The binder covers a largely hydrophobic surface on a phospholipid methyltransferase from Burkholderia. Aromatic side chains from a helix near the target's N terminus form one side of this patch, and strands and proline-containing loops from much later in the chain form the other. The binder, a 77-residue minibinder, meets it with two helices and the loop that follows them.

Target sequence: MRIPEWMLFLRTWLRNPRRVGALAPSGPALAALITADIASDGAAVIELGAGTGVFTRALLARGVTSDRLVLVEADPAFASTLRHQFPALRIMQMDAAQLGMTGDFFGGARADAIVSGLPLVAMPLEQAVAIVHCAFARHLAAHGAFYQFTYVPRCPIPARYLEAMRIRAVRVGIAWMNFPPAVVYRFERRIDTIRHPWPGARPQRDSVAEATTLRGLDITRFSHAPSLDSSGAGPSTDGHPSS

Starting binder: ESEELIEQKKQAIRKFLKFLKEQGYSRESAQEVVREYMIFLMADEDDDEEALENAKRFMENLEDSGEFDDITDEFFN

Backbone model:
Amino acid sequence: MRIPEWMLFLRTWLRNPRRVGALAPSGPALAALITADIASDGAAVIELGAGTGVFTRALLARGVTSDRLVLVEADPAFASTLRHQFPALRIMQMDAAQLGMTGDFFGGARADAIVSGLPLVAMPLEQAVAIVHCAFARHLAAHGAFYQFTYVPRCPIPARYLEAMRIRAVRVGIAWMNFPPAVVYRFERRIDTIRHPWPGARPQRDSVAEATTLRGLDITRFSHAPSLDSSGAGPSTDGHPSS
Amino acid sequence: ESEELIEQKKQAIRKFLKFLKEQGYSRESAQEVVREYMIFLMADEDDDEEALENAKRFMENLEDSGEFDDITDEFFN
């Protein structure tokens, strides 16, 4: 697909320093949409790339309690600001690509949801895949979901990698009142009950070949990729709340 | 589609037209860019031909009713 002129222009706008003083790309409409599915009744939530706290405030307003909300932010200036604004929250100053190296955050329990303000579409593919893989492998409960926004209606993770991870992407909706409008995806574990009716698994003479094919997608290497923190706007995330 | 959602889409169009005007786009170029962007956002990439046709029809209805020109006139002469 060719890159439309509006997309190149939109990327230029999102990188323009003056937009920080006029409009925030991640406003209340996006915050409402990306948090809409999160239950207030004791949900354990991790927010990646919390930035200036726009989604953080939406999560708290929905009733997520401060002991059930963990923020992950790599930028020291944002992390410091978040600590001042939300003194009751746990804030992990770290690169989200290193989530595979952390222990659990909820006393042996996993998170019910991850809300991501990270620019996965703009990251190196291996870094984006590693973040999602580690999120599901180490941090999300069995029924947990990963919520991601993007400014284009394209899943930021290619279908090959989602299939290898046994994850599906569902488009939640479009925050039309956000400028630019933002698309929200929910990643969730795939339930594959339709294609496996055999009693106790059909013995496959090709099972070694299929396992090799799945292992040939080296997604576990992405779990430990060095942080590339591709936010050249690291001090100023797309989630800046002053607007 | 609900009336609320339709109005939200129209507000998105207003914001984008205002932005393109500020960037020096001509009236015709701004309308073309907005039309393409709105269709792209509304149409799912997953080969959903019905979603694509519905997206095109939304923009066609807005154009045929004169509403797209009316909205554009808020920012362009």
């Amino acid at each position: 697909m060719r890159i439309p002129e509006w997309m190149l222009f939109l990327r230029t706008w999102l990188r323009n320093p003056r937009r920080v003083g006029a409009l925030a790309p991640s406003g209340p409409a996006l915050a409402a949409l990306i948090t809409a599915d999160i239950a207030s009744d004791g949900a354990a939530v991790i927010e990646l790339g919390a930035g200036t706290g726009v989604f953080t405030r939406a999560l708290l307003a929905r009733g997520v309690t401060s002991d059930r909300l963990v923020l992950v932010e790599a930028d020291p200036a944002f992390a410091s600001t978040l600590r001042h604004q939300f003194p009751a929250l746990r804030i992990m100053q770290m690169d989200a690509a290193q989530l595979g190296m952390t222990g659990d955050f909820f006393g042996g329990a996993r998170a019910d949801a991850i809300v991501s303000g990270l620019p996965l579409v703009a990251m190196p593919l291996e870094q984006a895949v590693a973040i999602v893989h580690c999120a599901f492998a180490r941090h999300l409960a069995a029924h947990g979901a990963f919520y991601q926004f993007t400014y284009v209606p394209r899943c930021p993770i290619p279908a090959r990698y989602l299939e290898a991870m046994r994850i599906r992407a569902v488009r939640v909706g479009i925050a039309w009142m956000n400028f630019p409008p933002a698309v929200v995806y929910r990643f969730e574990r795939r339930i594959d009950t339709i294609r496996h009716p055999w009693p106790g698994a059909r013995p496959q003479r090709d099972s070694v070949a299929e396992a090799t094919t799945l292992r040939g997608l080296d997604i576990t290497r992405f779990s430990h990729a060095p942080s590339l923190d591709s936010s050249g706007a690291g001090p100023s995330t797309d989630g800046h709340p002053s607007s | 589609e609900s009336e609320e959602l339709i109005e939200q889409k129209k507000q998105a169009i207003r914001k984008f037209l205002k932005f393109l005007k500020e960037q020096g786009y001509s009236r015709e170029s701004a309308q073309e860019v907005v039309r393409e962007y709105m269709i792209f956002l509304m149409a799912d990439e997953d080969d959903d031909e019905e979603a694509l046709e519905n997206a095109k029809r939304f923009m066609e209805n807005l154009e045929d009713s004169g509403e797209f020109d009316d909205i554009t006139d808020e920012f362009f002469n």

All structures and binding outcomes here are computed predictions, not measurements. Each variant is built on the current lead, the best design so far, and compared with it.

The first variant changes L to A at position 41, in helix 2, and D to S at position 44, in the loop. Together, these mutations impair predicted binding. In the lead, L41 rests against target W176 and P181 and its backbone hydrogen-bonds to target R171, which D44 only grazes. The variant has no reliably modelled pose. Lost leucine packing is a plausible cause, although the two mutations cannot be separated.

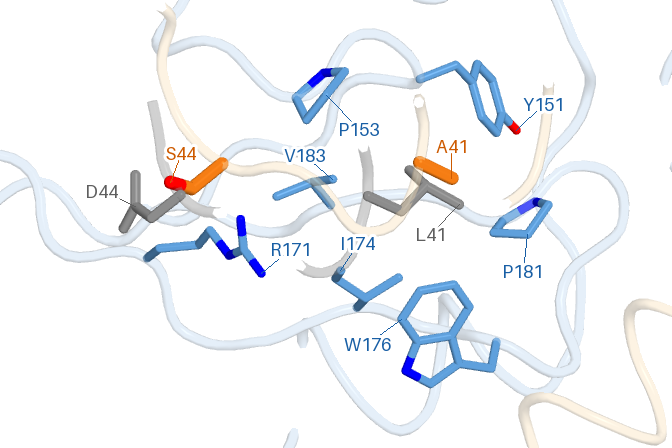
L to A at position 41 and D to S at position 44, with old side chains gray, new ones orange, and target residues including R171, W176 and P181 blue. The close-ups each come from a single predicted structure, whose polar contacts are dashed; only those that persist from model to model count as bonds in the text.

A binder with K to A at position 9, in helix 1, is a weaker predicted hit than the current lead. K9 lies against target W176, and without it the binder's placement becomes uncertain. Lysine has a long hydrocarbon stem that can cover an aromatic ring, and alanine is probably too short to substitute.

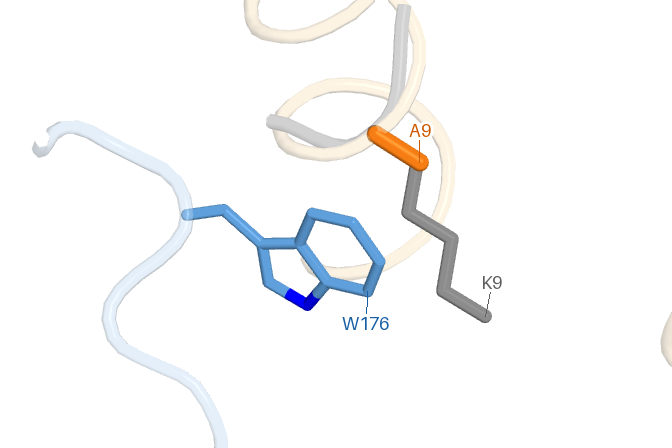
K to A at position 9, beside target W176.

With D to G at position 44, one would expect tighter binding than with the current lead. The aspartate brushes target R171, and the glycine only skims target P153 and R171. Elsewhere, binder Y25 gains contact with target E5. Glycine permits unusual backbone angles, which may let the loop settle more comfortably. This variant becomes the lead.

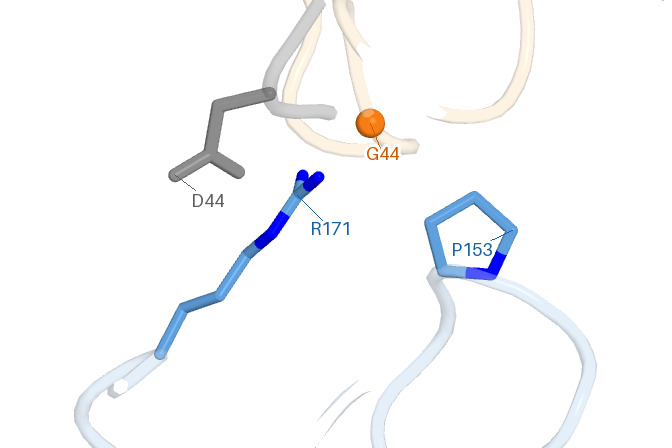
D to G at position 44, near target P153 and R171.

Placing L to R at position 41 and M to Q at position 42 in the current lead shifts predicted binding sharply for the worse. Both original residues press against target W176, with L41 also reaching target P181. No dependable pose emerges for the variant. Charged and polar groups are costly to bury, and they probably suit this nonpolar spot poorly.

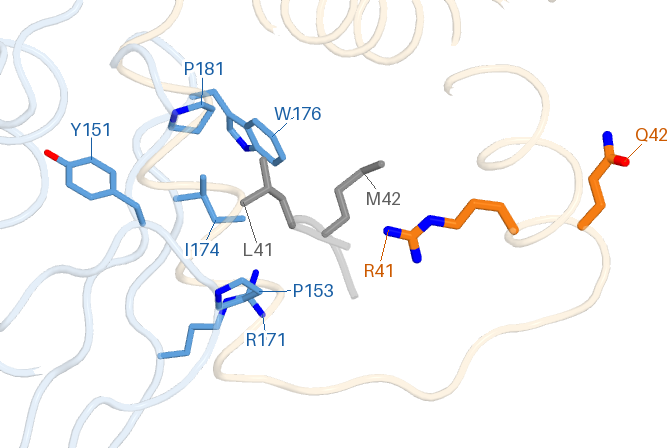
L to R at position 41 and M to Q at position 42, laid onto the lead's pose near target R171, W176 and P181.

For Y to F at position 37, in helix 2, the prediction is unfavorable. Y37 sits against target W6, whereas the variant cannot be placed with confidence. Only a hydroxyl is removed, which suggests that this group matters, though the contact with W6 does not explain why.

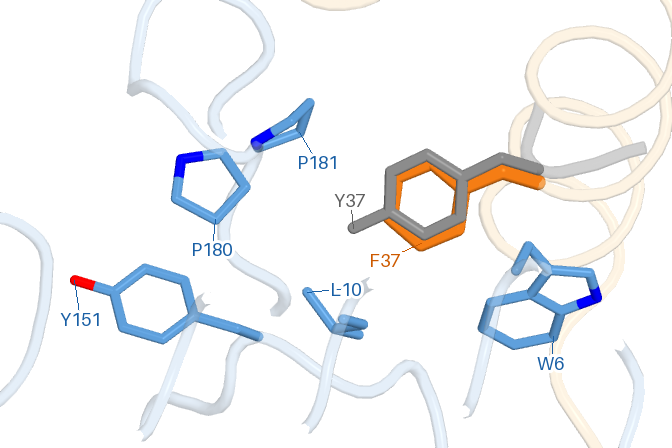
Y to F at position 37, with target W6, L10 and Y151.

Introducing K to R at position 15 and F to M at position 16, both in helix 1, greatly improves predicted binding. Like the lysine, R15 hydrogen-bonds to the backbone of target M177 and lies against target F179. M16 keeps the contacts with target F179 and P181 and adds target F9, while binder Y25 leaves target E5. Flexible methionine may fit between the target's rings better than phenylalanine does, but the gain belongs to the pair. Both mutations are carried forward.

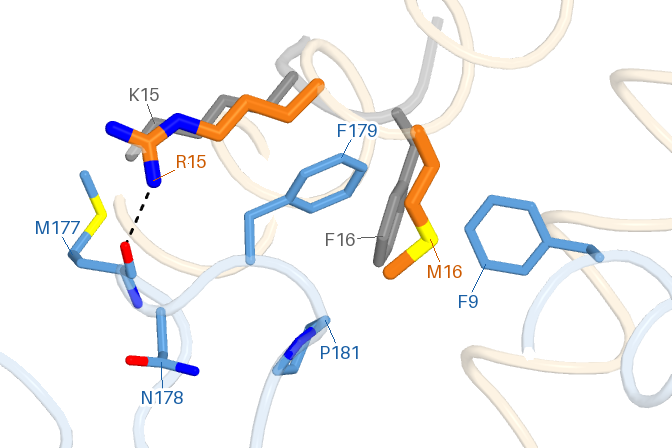
K to R at position 15 and F to M at position 16, with target F9, M177, F179 and P181.

The binder with L to F at position 41 is predicted to be weaker than the current lead. The ring retains leucine's contacts and adds target Y151, V152, P153, I174, A182 and V183. Binder Y37 and G44 gain contacts too, but M16 loses target P181, and Y37 loses a hydrogen bond that it makes in the lead to the backbone of target Y151. The larger side chain may unsettle its neighbors: more contact need not mean a better fit.

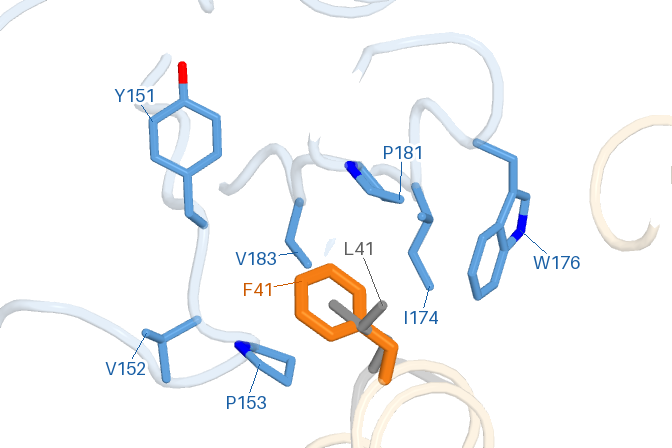
L to F at position 41, among target Y151, P153, I174, W176 and V183.

A variant with M to V at position 38 and F to I at position 40, both in helix 2, is expected to bind about as tightly as the current lead. V38 scarcely reaches target W176, on which M38 rests. I40 keeps the contacts with target W6 and P153, and binder L41 now also meets P153. Small losses and gains may cancel, and neither mutation is kept.

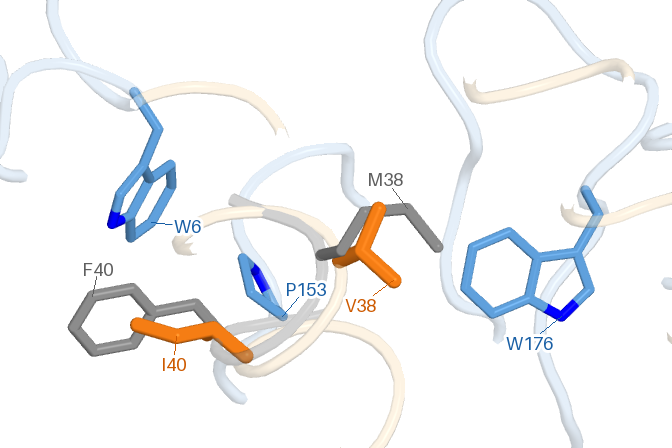
M to V at position 38 and F to I at position 40, with target W6, P153 and W176.

E to D at position 45, in the loop, leaves predicted binding about where it was. Both acids touch target R154 and hydrogen-bond to the backbone of target C155. D45 lacks a backbone-to-backbone hydrogen bond with target P153, apparently at little cost. The lead retains E45.

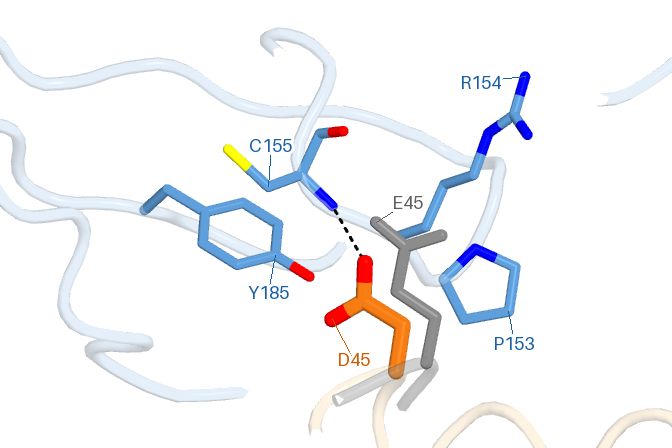
E to D at position 45, with target P153, R154, C155 and Y185.

For Y to Q at position 37 with M to W at position 38, the computed verdict is strongly unfavorable. In the lead, Y37 contacts target W6 and F9 and bonds to the backbone of target Y151, while M38 meets target W176. The variant yields no trustworthy pose. Losing the ring at 37, adding bulk at 38, or both could be responsible.

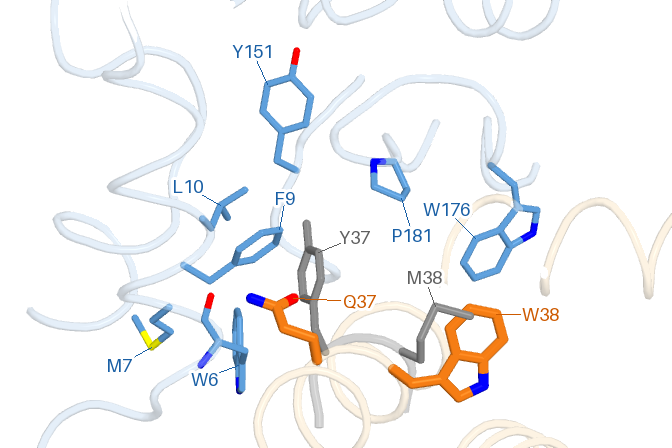
Y to Q at position 37 and M to W at position 38, laid onto the lead's pose near target W6, F9, Y151 and W176.

In helix 1, K to S at position 9 with E to H at position 22 severely impairs predicted binding. K9 leans on target W176, E22 has no consistent partner on the target, and the variant's pose is uncertain. The earlier alanine result points toward the shortened side chain at 9, though the histidine may contribute.

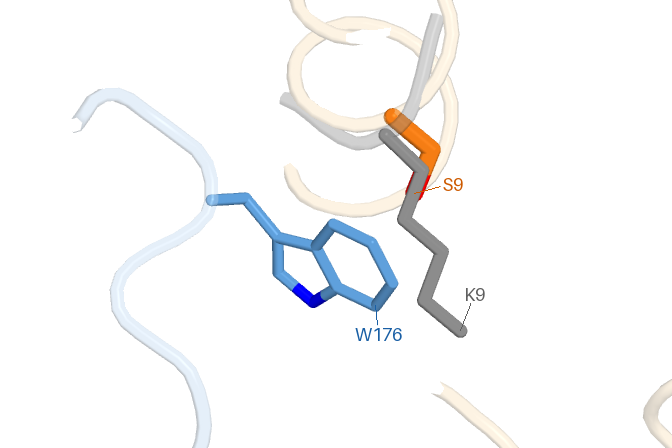
K to S at position 9, beside target W176.

A binder with Y to T at position 37 is a far weaker predicted hit than the current lead. Threonine still touches target W6 but gives up target F9 and the hydrogen bond to target Y151. A new contact between binder L41 and target P153 does not compensate. Together with the phenylalanine result, this suggests that the site needs both a ring and a hydroxyl held at its far end.

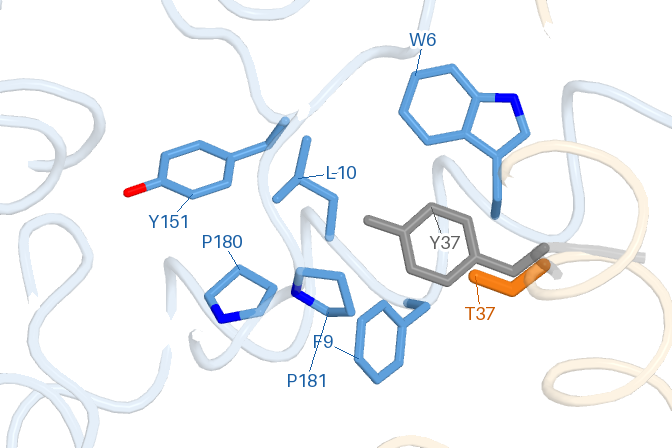
Y to T at position 37, with target W6, F9 and Y151.

One would expect L to V at position 41 to weaken binding relative to the current lead. Valine keeps target W176 and the backbone bond to target R171, but trades target P181 for P153 and I174. Among other rearrangements, binder M16 again loses target P181 and Y37 again loses its hydrogen bond. Smaller and larger residues thus cause similar disturbances, suggesting that leucine's shape is what fits.

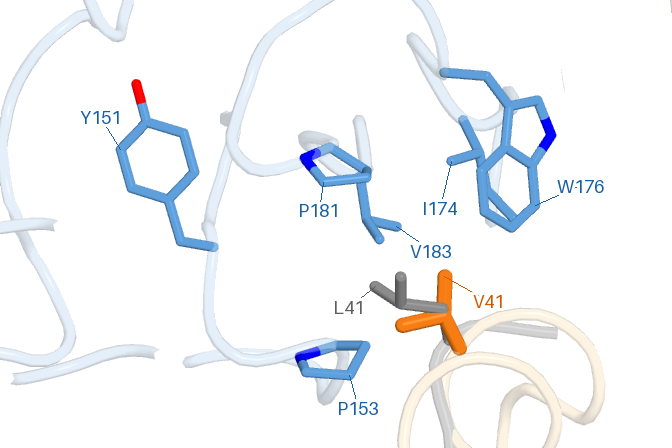
L to V at position 41, with target P153, I174, W176 and P181.

F to A at position 40, placed in the current lead, shifts predicted binding favorably. Alanine still touches target W6 and P153, so the ring appears dispensable. Binder L41 gains target P153, and E45 gains a hydrogen bond to target Y185. Removing bulk may let helix 2 seat better, although similar new contacts also occur in variants that fare worse. This variant becomes the lead.

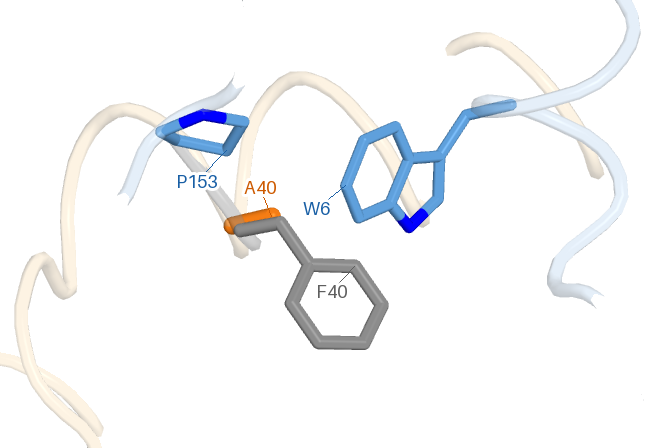
F to A at position 40, with target W6 and P153.

For R to N at position 15, the predicted effect is neutral. Asparagine stays against target F179 but loses the hydrogen bond to target M177, while binder A12 picks up target W176. That bond is therefore either minor or offset by the new contact. The lead keeps R15.

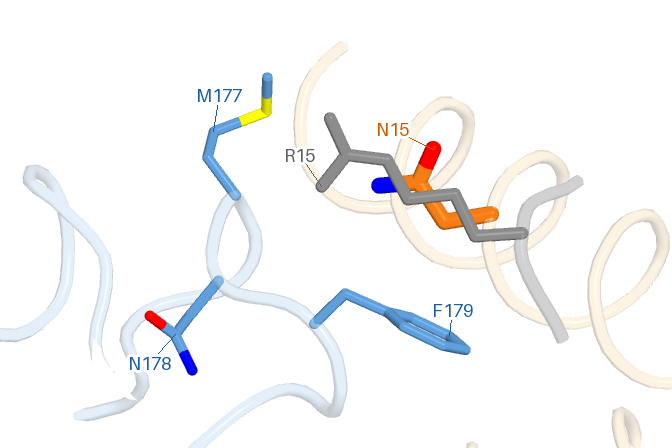
R to N at position 15, with target M177, N178 and F179.

The best design overall carries R15, M16, A40 and G44, and its predicted binding is far better than that of the start.

Final binder: ESEELIEQKKQAIRRMLKFLKEQGYSRESAQEVVREYMIALMAGEDDDEEALENAKRFMENLEDSGEFDDITDEFFN

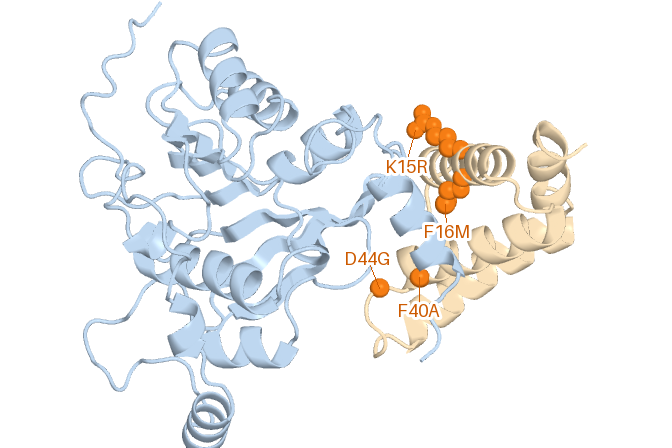
The final complex, with the target pale blue, the binder pale orange, and side chains that differ from the start as orange spheres.

The predictions favor a binder that covers the target's W6, F9, W176 and F179 with well-fitted, mostly nonpolar surfaces. On binder helix 2, they favor tyrosine at 37, offering both ring packing and a hydrogen bond, and leucine at 41, with M38 and M42 helping to surround target W176. On helix 1, they favor the long lysine at 9 and the pairing of R15 with M16 against target F179, although asparagine serves about as well at 15. Alanine suits position 40, glycine suits 44, and either acid is tolerated at 45. The changes to avoid, by these predictions, are shortening residue 9, removing the ring or hydroxyl at 37, and making residue 41 smaller, bulkier or, probably, charged.